# Designing a helical minibinder against a bacterial acyltransferase

An arginine stood out among the isoleucines of one helix in the target, a bacterial acyltransferase, placing a positive charge in a largely hydrophobic site. The starting binder, 79 residues long, laid two helices across this site.

Target sequence: MINWLAKIIFLRIMGWRVVGNFPKLNKFILAVVPHNRNFDFIVGVLTRAVINEEVNFIGKKELFNPLTGWFFTSMGGSPINRDKNENNVTTISEIFNQRELFRLAIAPEGTRKKVNRWKTGFYHIALKANVPILLVNFNYKVKKVSFLKLFYPSGDLKKDFNIMEGYFNKAMQLKS

Starting binder sequence: DPLEIAKALLSMFIEVVEELLKQAQEKIEEVRESGSEGGDDEEDEKALKAVYRILEKLEKFLRERLNEVMKEIAERKAA

Backbone model:
């Protein structure tokens, strides 16, 4: 019923498509590009309902209060206990170790204004947790969610970023 | 601060649902204009109308919750 409802809303009413293969793995990062703030959350929630797969996110501890926490937890959210220190990589990597299923969606562009470079946190989390990175493109122009590539980090950040950005650049150039 | 978070969340969802209602109505009209030709269009229209009614109920629910949250915020400011 939720899957059926999501399909009508997302695919039929909103006119979106979901293409590519969602990996049959329990643990990986989803690198979502581009990031368009609040509406990316809606697209993400509807996509996970359409494909009927568990996808997780990390949110500020304040979202997980008694009034709103049940909602964010039900959408796959997990609170972060500490402030915005440089320890987020270690803390998040430990969640991968503690859970049997954890597919963490992260926006490499973060919440900053559009810049020409990605943040590195998602990459270092992948290295420390020893998980691959699924490259996910949200193309609002043609209303398409694409699972582009399951990418295995080499440890060479500059080389790997060039490769990953290449996949997204190609996806944004392709129509349909 | 939980009340402000709830207010923001409810407001965002109401805007999304209103846009979805508009888009659903547009899709229903599209199917009606072309639907005299095929049986698949009748099932499609039926599914779209069912979702439209669900979205209407969801919007009413969200607006009731938003009103309660805004009332509580106002009461706390007056105290």
């Amino acid at each position: 019923m939720i899957n059926w409802l999501a399909k009508i809303i997302f695919l039929r009413i909103m006119g979106w498509r979901v293409v590519g293969n969602f990996p049959k793995l329990n643990k990986f990062i989803l690198a979502v590009v581009p990031h368009n703030r609040n509406f990316d959350f809606i697209v993400g929630v509807l996509t996970r309902a359409v494909i009927n797969e568990e996808v997780n996110f990390i949110g500020k501890k304040e979202l997980f209060n008694p009034l709103t926490g049940w909602f964010f937890t039900s959408m796959g959210g997990s609170p972060i206990n500490r402030d915005k220190n440089e320890n987020n990589v270690t803390t998040i990597s430990e969640i991968f170790n503690q859970r049997e299923l954890f597919r963490l969606a992260i926006a490499p562009e973060g919440t900053r204004k559009k810049v020409n470079r990605w943040k590195t946190g998602f990459y270092h989390i992948a290295l420390k947790a020893n998980v691959p990175i699924l490259l996910v493109n949200f193309n609002y122009k043609v209303k398409k969610v694409s699972f582009l590539k399951l990418f295995y980090p080499s440890g060479d950040l500059k080389k790997d970023f060039n490769i990953m950005e290449g996949y997204f650049n190609k996806a944004m150039q392709l129509k349909s | 601060d939980p009340l402000e978070i709830a207010k923001a969340l409810l407001s965002m969802f109401i805007e999304v649902v209103e846009e979805l209602l508009k888009q659903a109505q547009e899709k229903i009209e599209e199917v009606r204009e072309s639907g005299s030709e095929g049986g698949d269009d009748e099932e499609d229209e039926k599914a779209l109308k069912a979702v439209y009614r669900i979205l209407e109920k969801l919007e009413k629910f969200l607006r009731e919750r938003l009103n309660e949250v805004m009332k509580e915020i106002a009461e706390r400011k007056a105290a």

All structures and changes in binding were predicted by computation, and none was measured. Below, target residues are labelled as such, and all others belong to the binder. Substitutions were carried forward only where stated.

1. Predicted binding was examined for Gln23Phe + Ala24Lys, and the result was a large loss relative to the running best, the starting design. In helix 1, Ala24 had rested against target Ile13, while Gln23 had grazed target Ile13 and Met14. Neither replacement kept a steady contact. Position 24 may have lacked room for a long side chain, although the two effects were not separated.

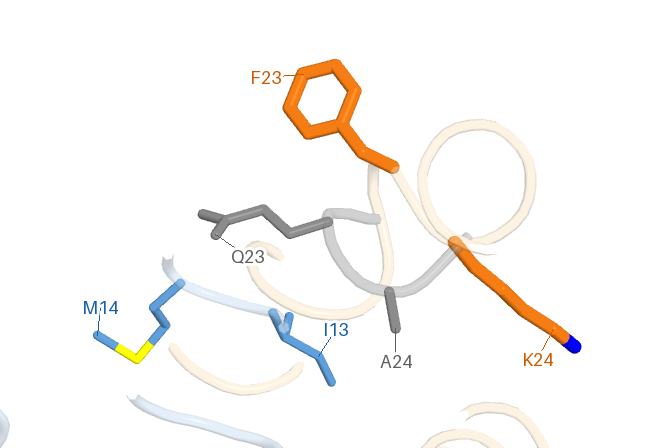
Gln23Phe + Ala24Lys is shown with old side chains in gray, new ones in orange, and target Ile13 and Met14 in blue. In every panel, a dashed line is a polar contact in that particular model; a bond that most other predictions lack is treated as absent in the text.

2. With Val31Ala + Ala47Val, the binder's predicted hold on the target was essentially unchanged. Val47 in helix 2 settled against target Trp4 and Ile8, which alanine had hardly reached. Perhaps offsetting this, Val51 lost target Trp4 and Ile9, and position 31 lost its faint contact with target Arg12.

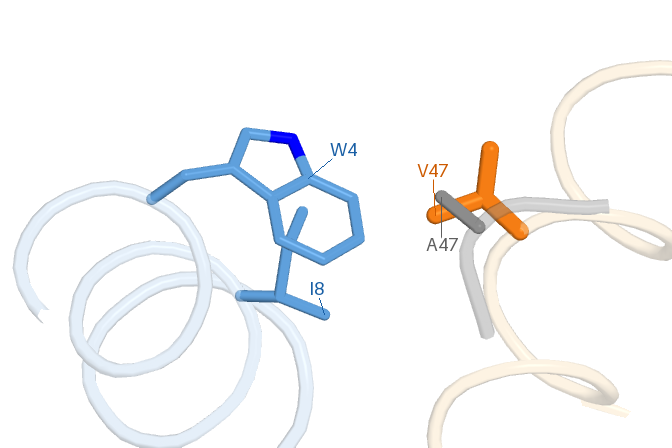
Ala47Val is shown with target Trp4 and Ile8.

3. As long as Ile5Thr + Glu45Lys + Ala47Thr was included, the binder was expected to track the running best closely. The smaller Thr5 gave up isoleucine's packing against target Glu62 and Thr68, while Thr47 gained packing against target Trp4 and Ile8. Position 45 made no lasting contact with either charge.

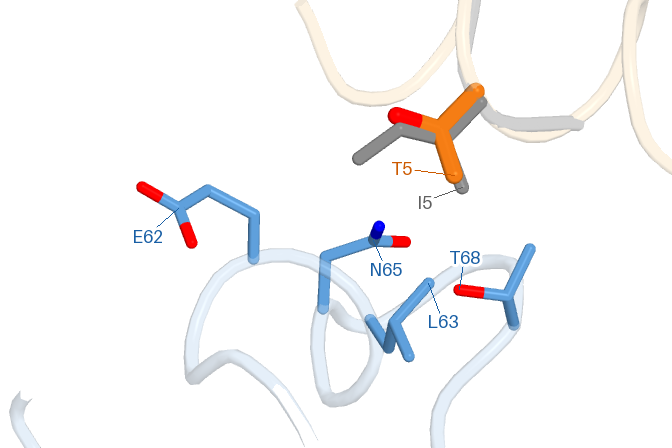
Ile5Thr is shown with target Glu62, Leu63, Asn65 and Thr68.

4. With Lys27Val + Leu55Ile in place, the modelled binder appeared to match the running best. Valine removed a positive charge from beside target Arg12 but only skimmed the surface, and position 55 remained marginal. Relieving the like-charge pairing brought no evident benefit.

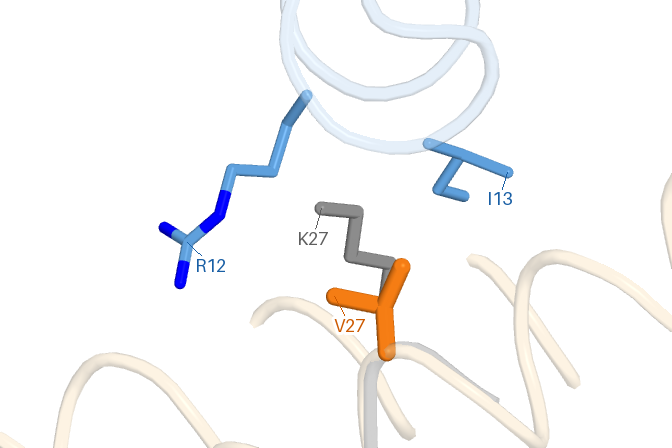
Lys27Val is shown with target Arg12 and Ile13.

5. The main point about Leu20Ile + Lys27Arg was that it strengthened the predicted interaction. Ile20 kept leucine's contacts with target Ile9 and Met14. Arg27 still lay near the like-charged target Arg12 but also leaned on target Ile13, and Leu48 gained contact with target Arg12. A closer fit around this helix may have explained the gain, though neither substitution was tested alone. Both were carried forward.

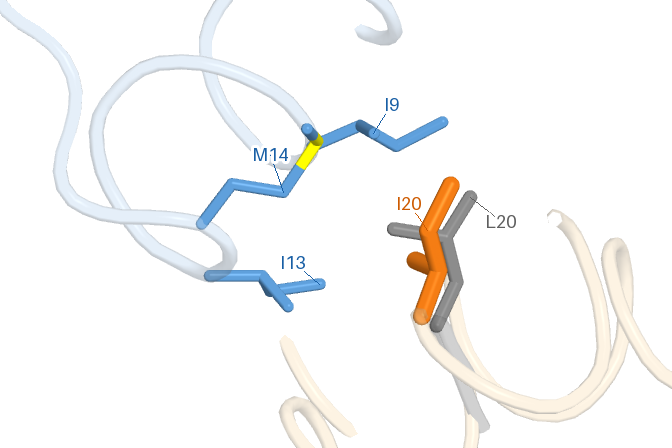
Leu20Ile is shown with target Ile9, Ile13 and Met14.

6. The binder bearing Asp44Leu + Ala50Thr was predicted to perform like the running best. Leu44 traded aspartate's salt bridge with target Arg12 for packing against the same residue, and Thr50 newly reached target Trp4. The salt bridge thus seemed replaceable, plausibly because arginine also offers a nonpolar stalk.

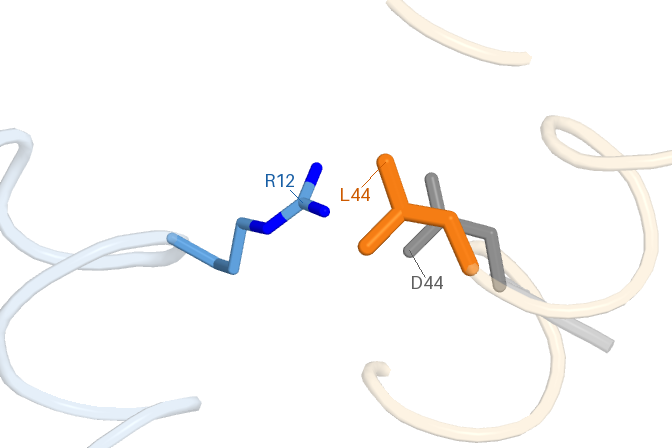
Asp44Leu is shown with target Arg12.

7. For Gln23Arg + Leu48Phe, computed binding showed a loss relative to the running best. Arg23 engaged target Ile13 more fully than glutamine had, but brought its charge close to target Lys143. Phe48 added target Ile8 to leucine's contacts, while Val51 lost target Leu5. Repulsion or the disturbance at Val51 may have outweighed the new packing.

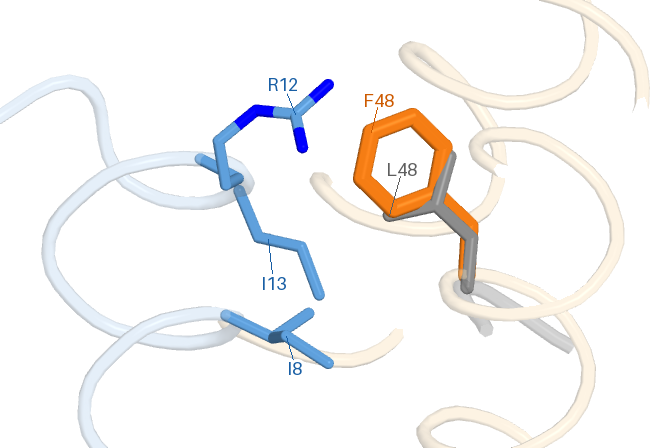
Leu48Phe is shown with target Ile8, Arg12 and Ile13.

8. With Met12Phe + Glu19Tyr + Ala47Asp, the predicted hold tightened. Met12 had only brushed target Ile42, whereas Phe12 lay against target Asn38 and Ile42. Tyr19 met target Phe39, where glutamate had found no steady partner, and Asp47 rested on target Trp4. Phe13 also gained target Phe41. The two new rings on helix 1 probably suited this aromatic, hydrophobic patch, although no substitution could be credited individually. All three were carried forward.

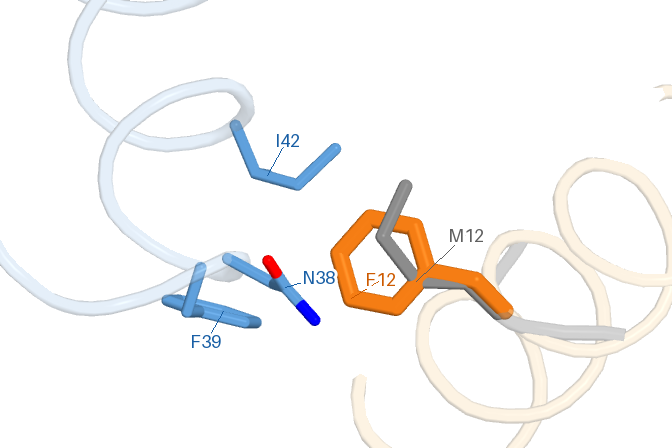
Met12Phe is shown with target Asn38, Phe39 and Ile42.

9. When Ile5Arg + Ala24Met + Asp47Val was included, the binder was expected to fall far short of the running best. The old residues had touched target Glu62, Ile13 and Trp4, respectively. The variant could not be placed reliably on the target, so no new contacts were available to explain the loss. As in round 1, however, Ala24 had been enlarged.

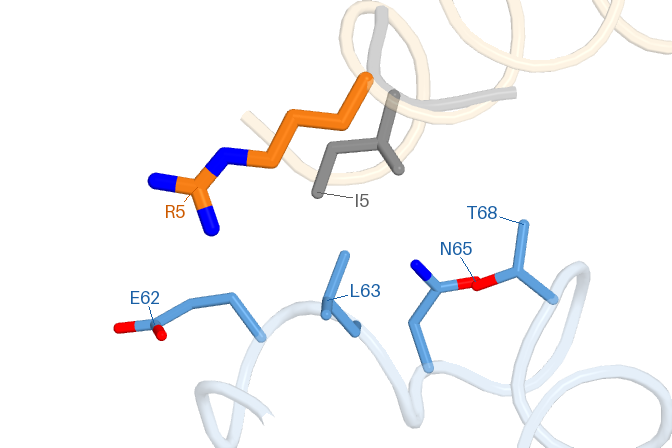
Ile5Arg is shown with target Glu62, Leu63, Asn65 and Thr68.

10. With Leu48Phe + Val51Ala in place, predicted binding appeared to match the running best. Val51 had nestled among target Trp4, Leu5, Ile8, Ile9 and Ile13, a cluster that alanine scarcely reached. Phe48 retained target Arg12 and Ile13, and Asp47 formed a salt bridge with target Arg12, which may have compensated.

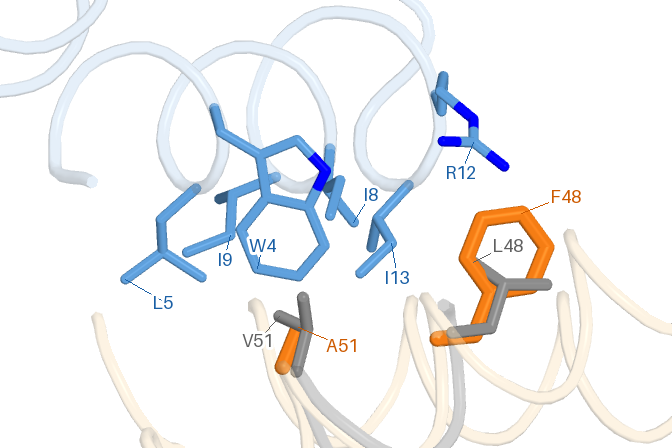
Leu48Phe + Val51Ala is shown with target Trp4, Leu5, Ile8, Ile9, Arg12 and Ile13.

11. The thing to know about Leu9Ile + Val31Ile + Val51Ile was that it weakened the modelled interaction. Ile51 reached no partners beyond valine's, Ile31 lost a glancing contact with target Arg12, and binder Ile9 added target Thr68. Meanwhile, Ala6 lost target Leu67 and Leu48 lost target Arg12, suggesting that the new shapes unsettled neighbouring packing.

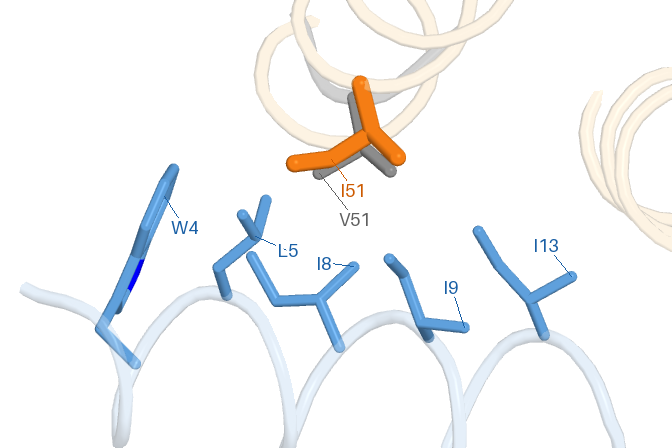
Val51Ile is shown with target Trp4, Leu5, Ile8, Ile9 and Ile13.

12. The binder bearing Leu3Phe + Leu9Tyr + Val51Ala performed like the running best in the prediction. Phe3 made fuller contact with target Leu67, and Tyr9 added target Leu63 while keeping target Phe72. Ala51 held only target Ile8, so gains on helix 1 may have balanced the thinner packing there.

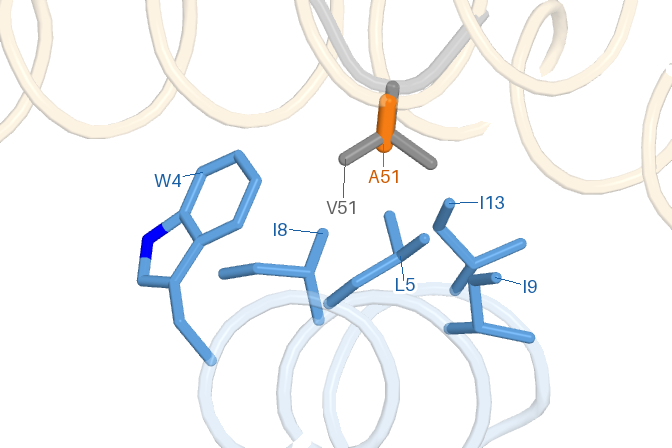
Val51Ala is shown with target Trp4, Leu5, Ile8, Ile9 and Ile13.

13. Binding was computed for Val16Thr + Asp44Leu, and the result was parity with the running best. Threonine, shaped like valine but more polar, kept target Ile42 and lost target Phe39. Leu44 again replaced the salt bridge to target Arg12 with packing, as in round 6.

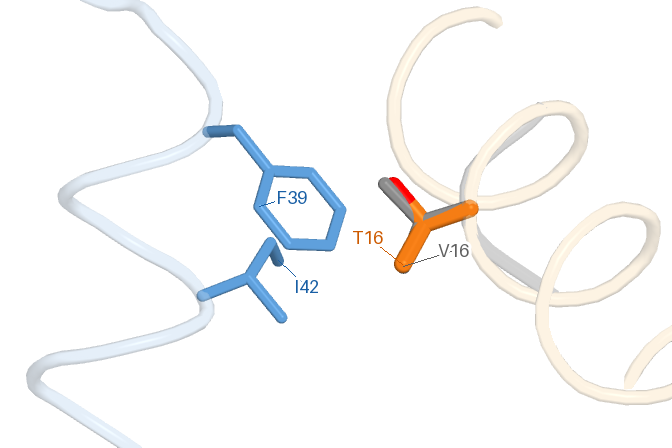
Val16Thr is shown with target Phe39 and Ile42.

14. With Ala24Ile + Asp44Leu + Val51Ile, the predicted hold loosened greatly. Ile24 still touched target Ile13, but Leu44 had no steady partner and Ile51 retained only target Ile8. Because Asp44Leu had been tolerated twice, the likelier cause was added bulk at position 24, position 51 or both, which may have kept helix 2 from seating.

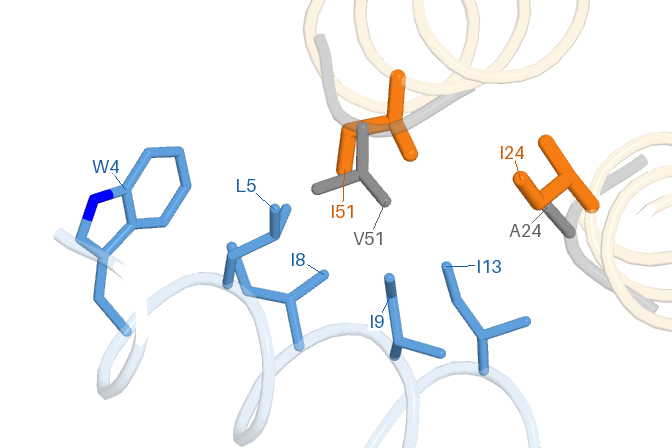
Ala24Ile + Val51Ile is shown with target Trp4, Leu5, Ile8, Ile9 and Ile13.

15. With Phe13Leu + Gln23Lys + Leu48Phe included, the binder was expected to track the running best closely. Leu13 kept target Phe71 but lost target Phe41 and Ile42, while Phe48 added target Ile8. Lys23 only grazed target Ile13 and, unlike Arg23, showed no close approach to target Lys143. Phe48 had now been tolerated twice, which pointed to Arg23 as the likelier liability in round 7.

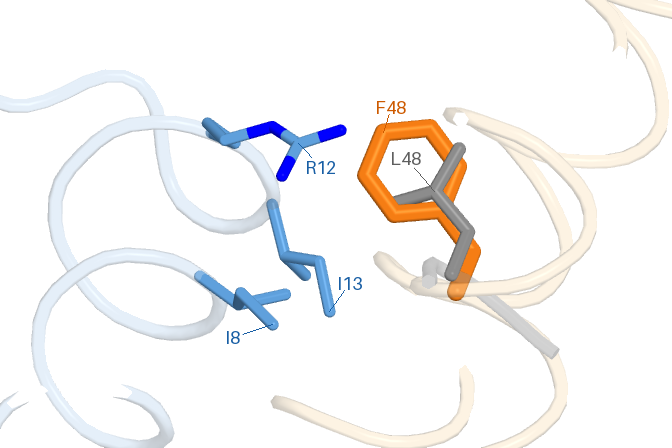
Leu48Phe is shown with target Ile8, Arg12 and Ile13.

16. With Pro2Ala + Phe13Trp + Leu48Trp in place, the modelled binder appeared to underperform the running best by a wide margin. Ala2 lost proline's contact with target Leu67. Despite their size, Trp13 lost target Phe41 and Trp48 lost target Arg12. The indole rings may have been too bulky, although removing the proline could also have contributed.

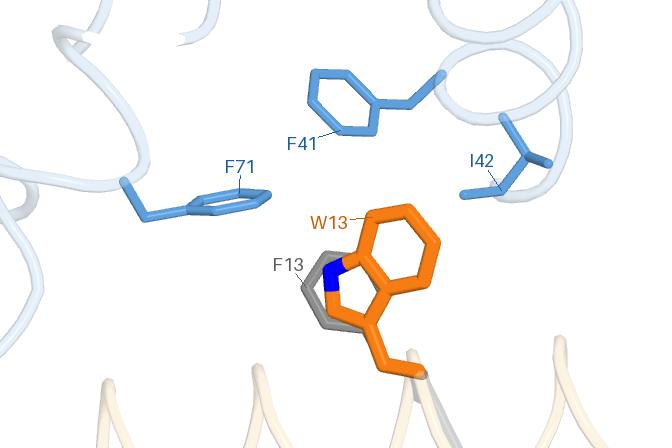
Phe13Trp is shown with target Phe41, Ile42 and Phe71.

17. The point about Val16Thr + Glu37Thr was that it left the predicted interaction much as it was. Thr16 again kept target Ile42 and released target Phe39. Position 37, in a loop, had no steady contact before or after.

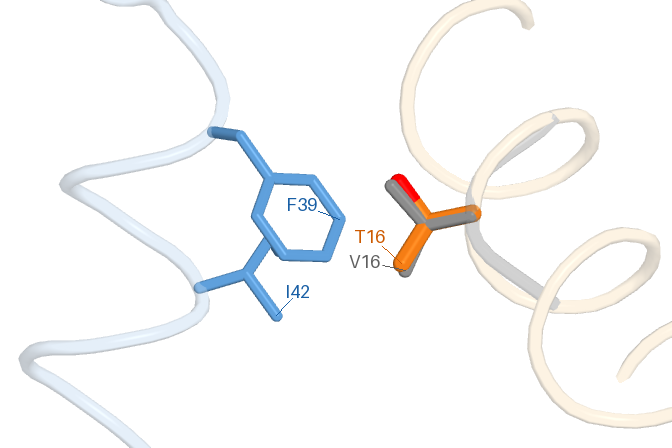
Val16Thr is shown with target Phe39 and Ile42.

The best design overall came from round 8 and carried Met12Phe + Glu19Tyr + Leu20Ile + Lys27Arg + Ala47Asp. It was predicted to bind far better than the start, with a confidently modelled interface.

Final binder sequence: DPLEIAKALLSFFIEVVEYILKQAQERIEEVRESGSEGGDDEEDEKDLKAVYRILEKLEKFLRERLNEVMKEIAERKAA

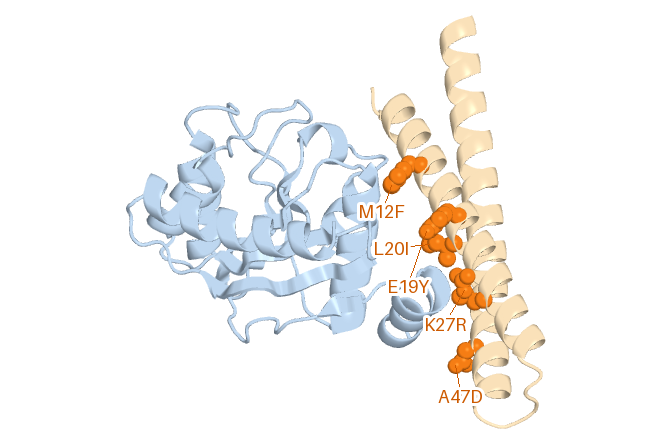
The final complex is shown with the target in pale blue, the binder in pale orange, and side chains that differ from the start as orange spheres.

The predictions favored a mostly hydrophobic binding face with side chains sized to fit. On helix 1, this meant aromatic residues at positions 12 and 19, which joined Phe13 and Val16 in covering target Asn38, Phe39, Phe41 and Ile42. It also meant Ile20 against target Ile9 and Met14, and a small Ala24 and long Arg27 against target Ile13. On helix 2, medium-sized nonpolar residues at positions 48 and 51 covered the cluster around target Ile13. Position 47 accepted several small side chains, and position 44 could meet target Arg12 with either an acid or leucine.

The predictions disfavored designs with a larger residue at position 24, isoleucine at 51, arginine at 23 near target Lys143, or tryptophans at 13 and 48. Each of these cautions was inferred from combined substitutions. The best supported was to keep position 24 small, since every design that enlarged it had a large loss in predicted binding.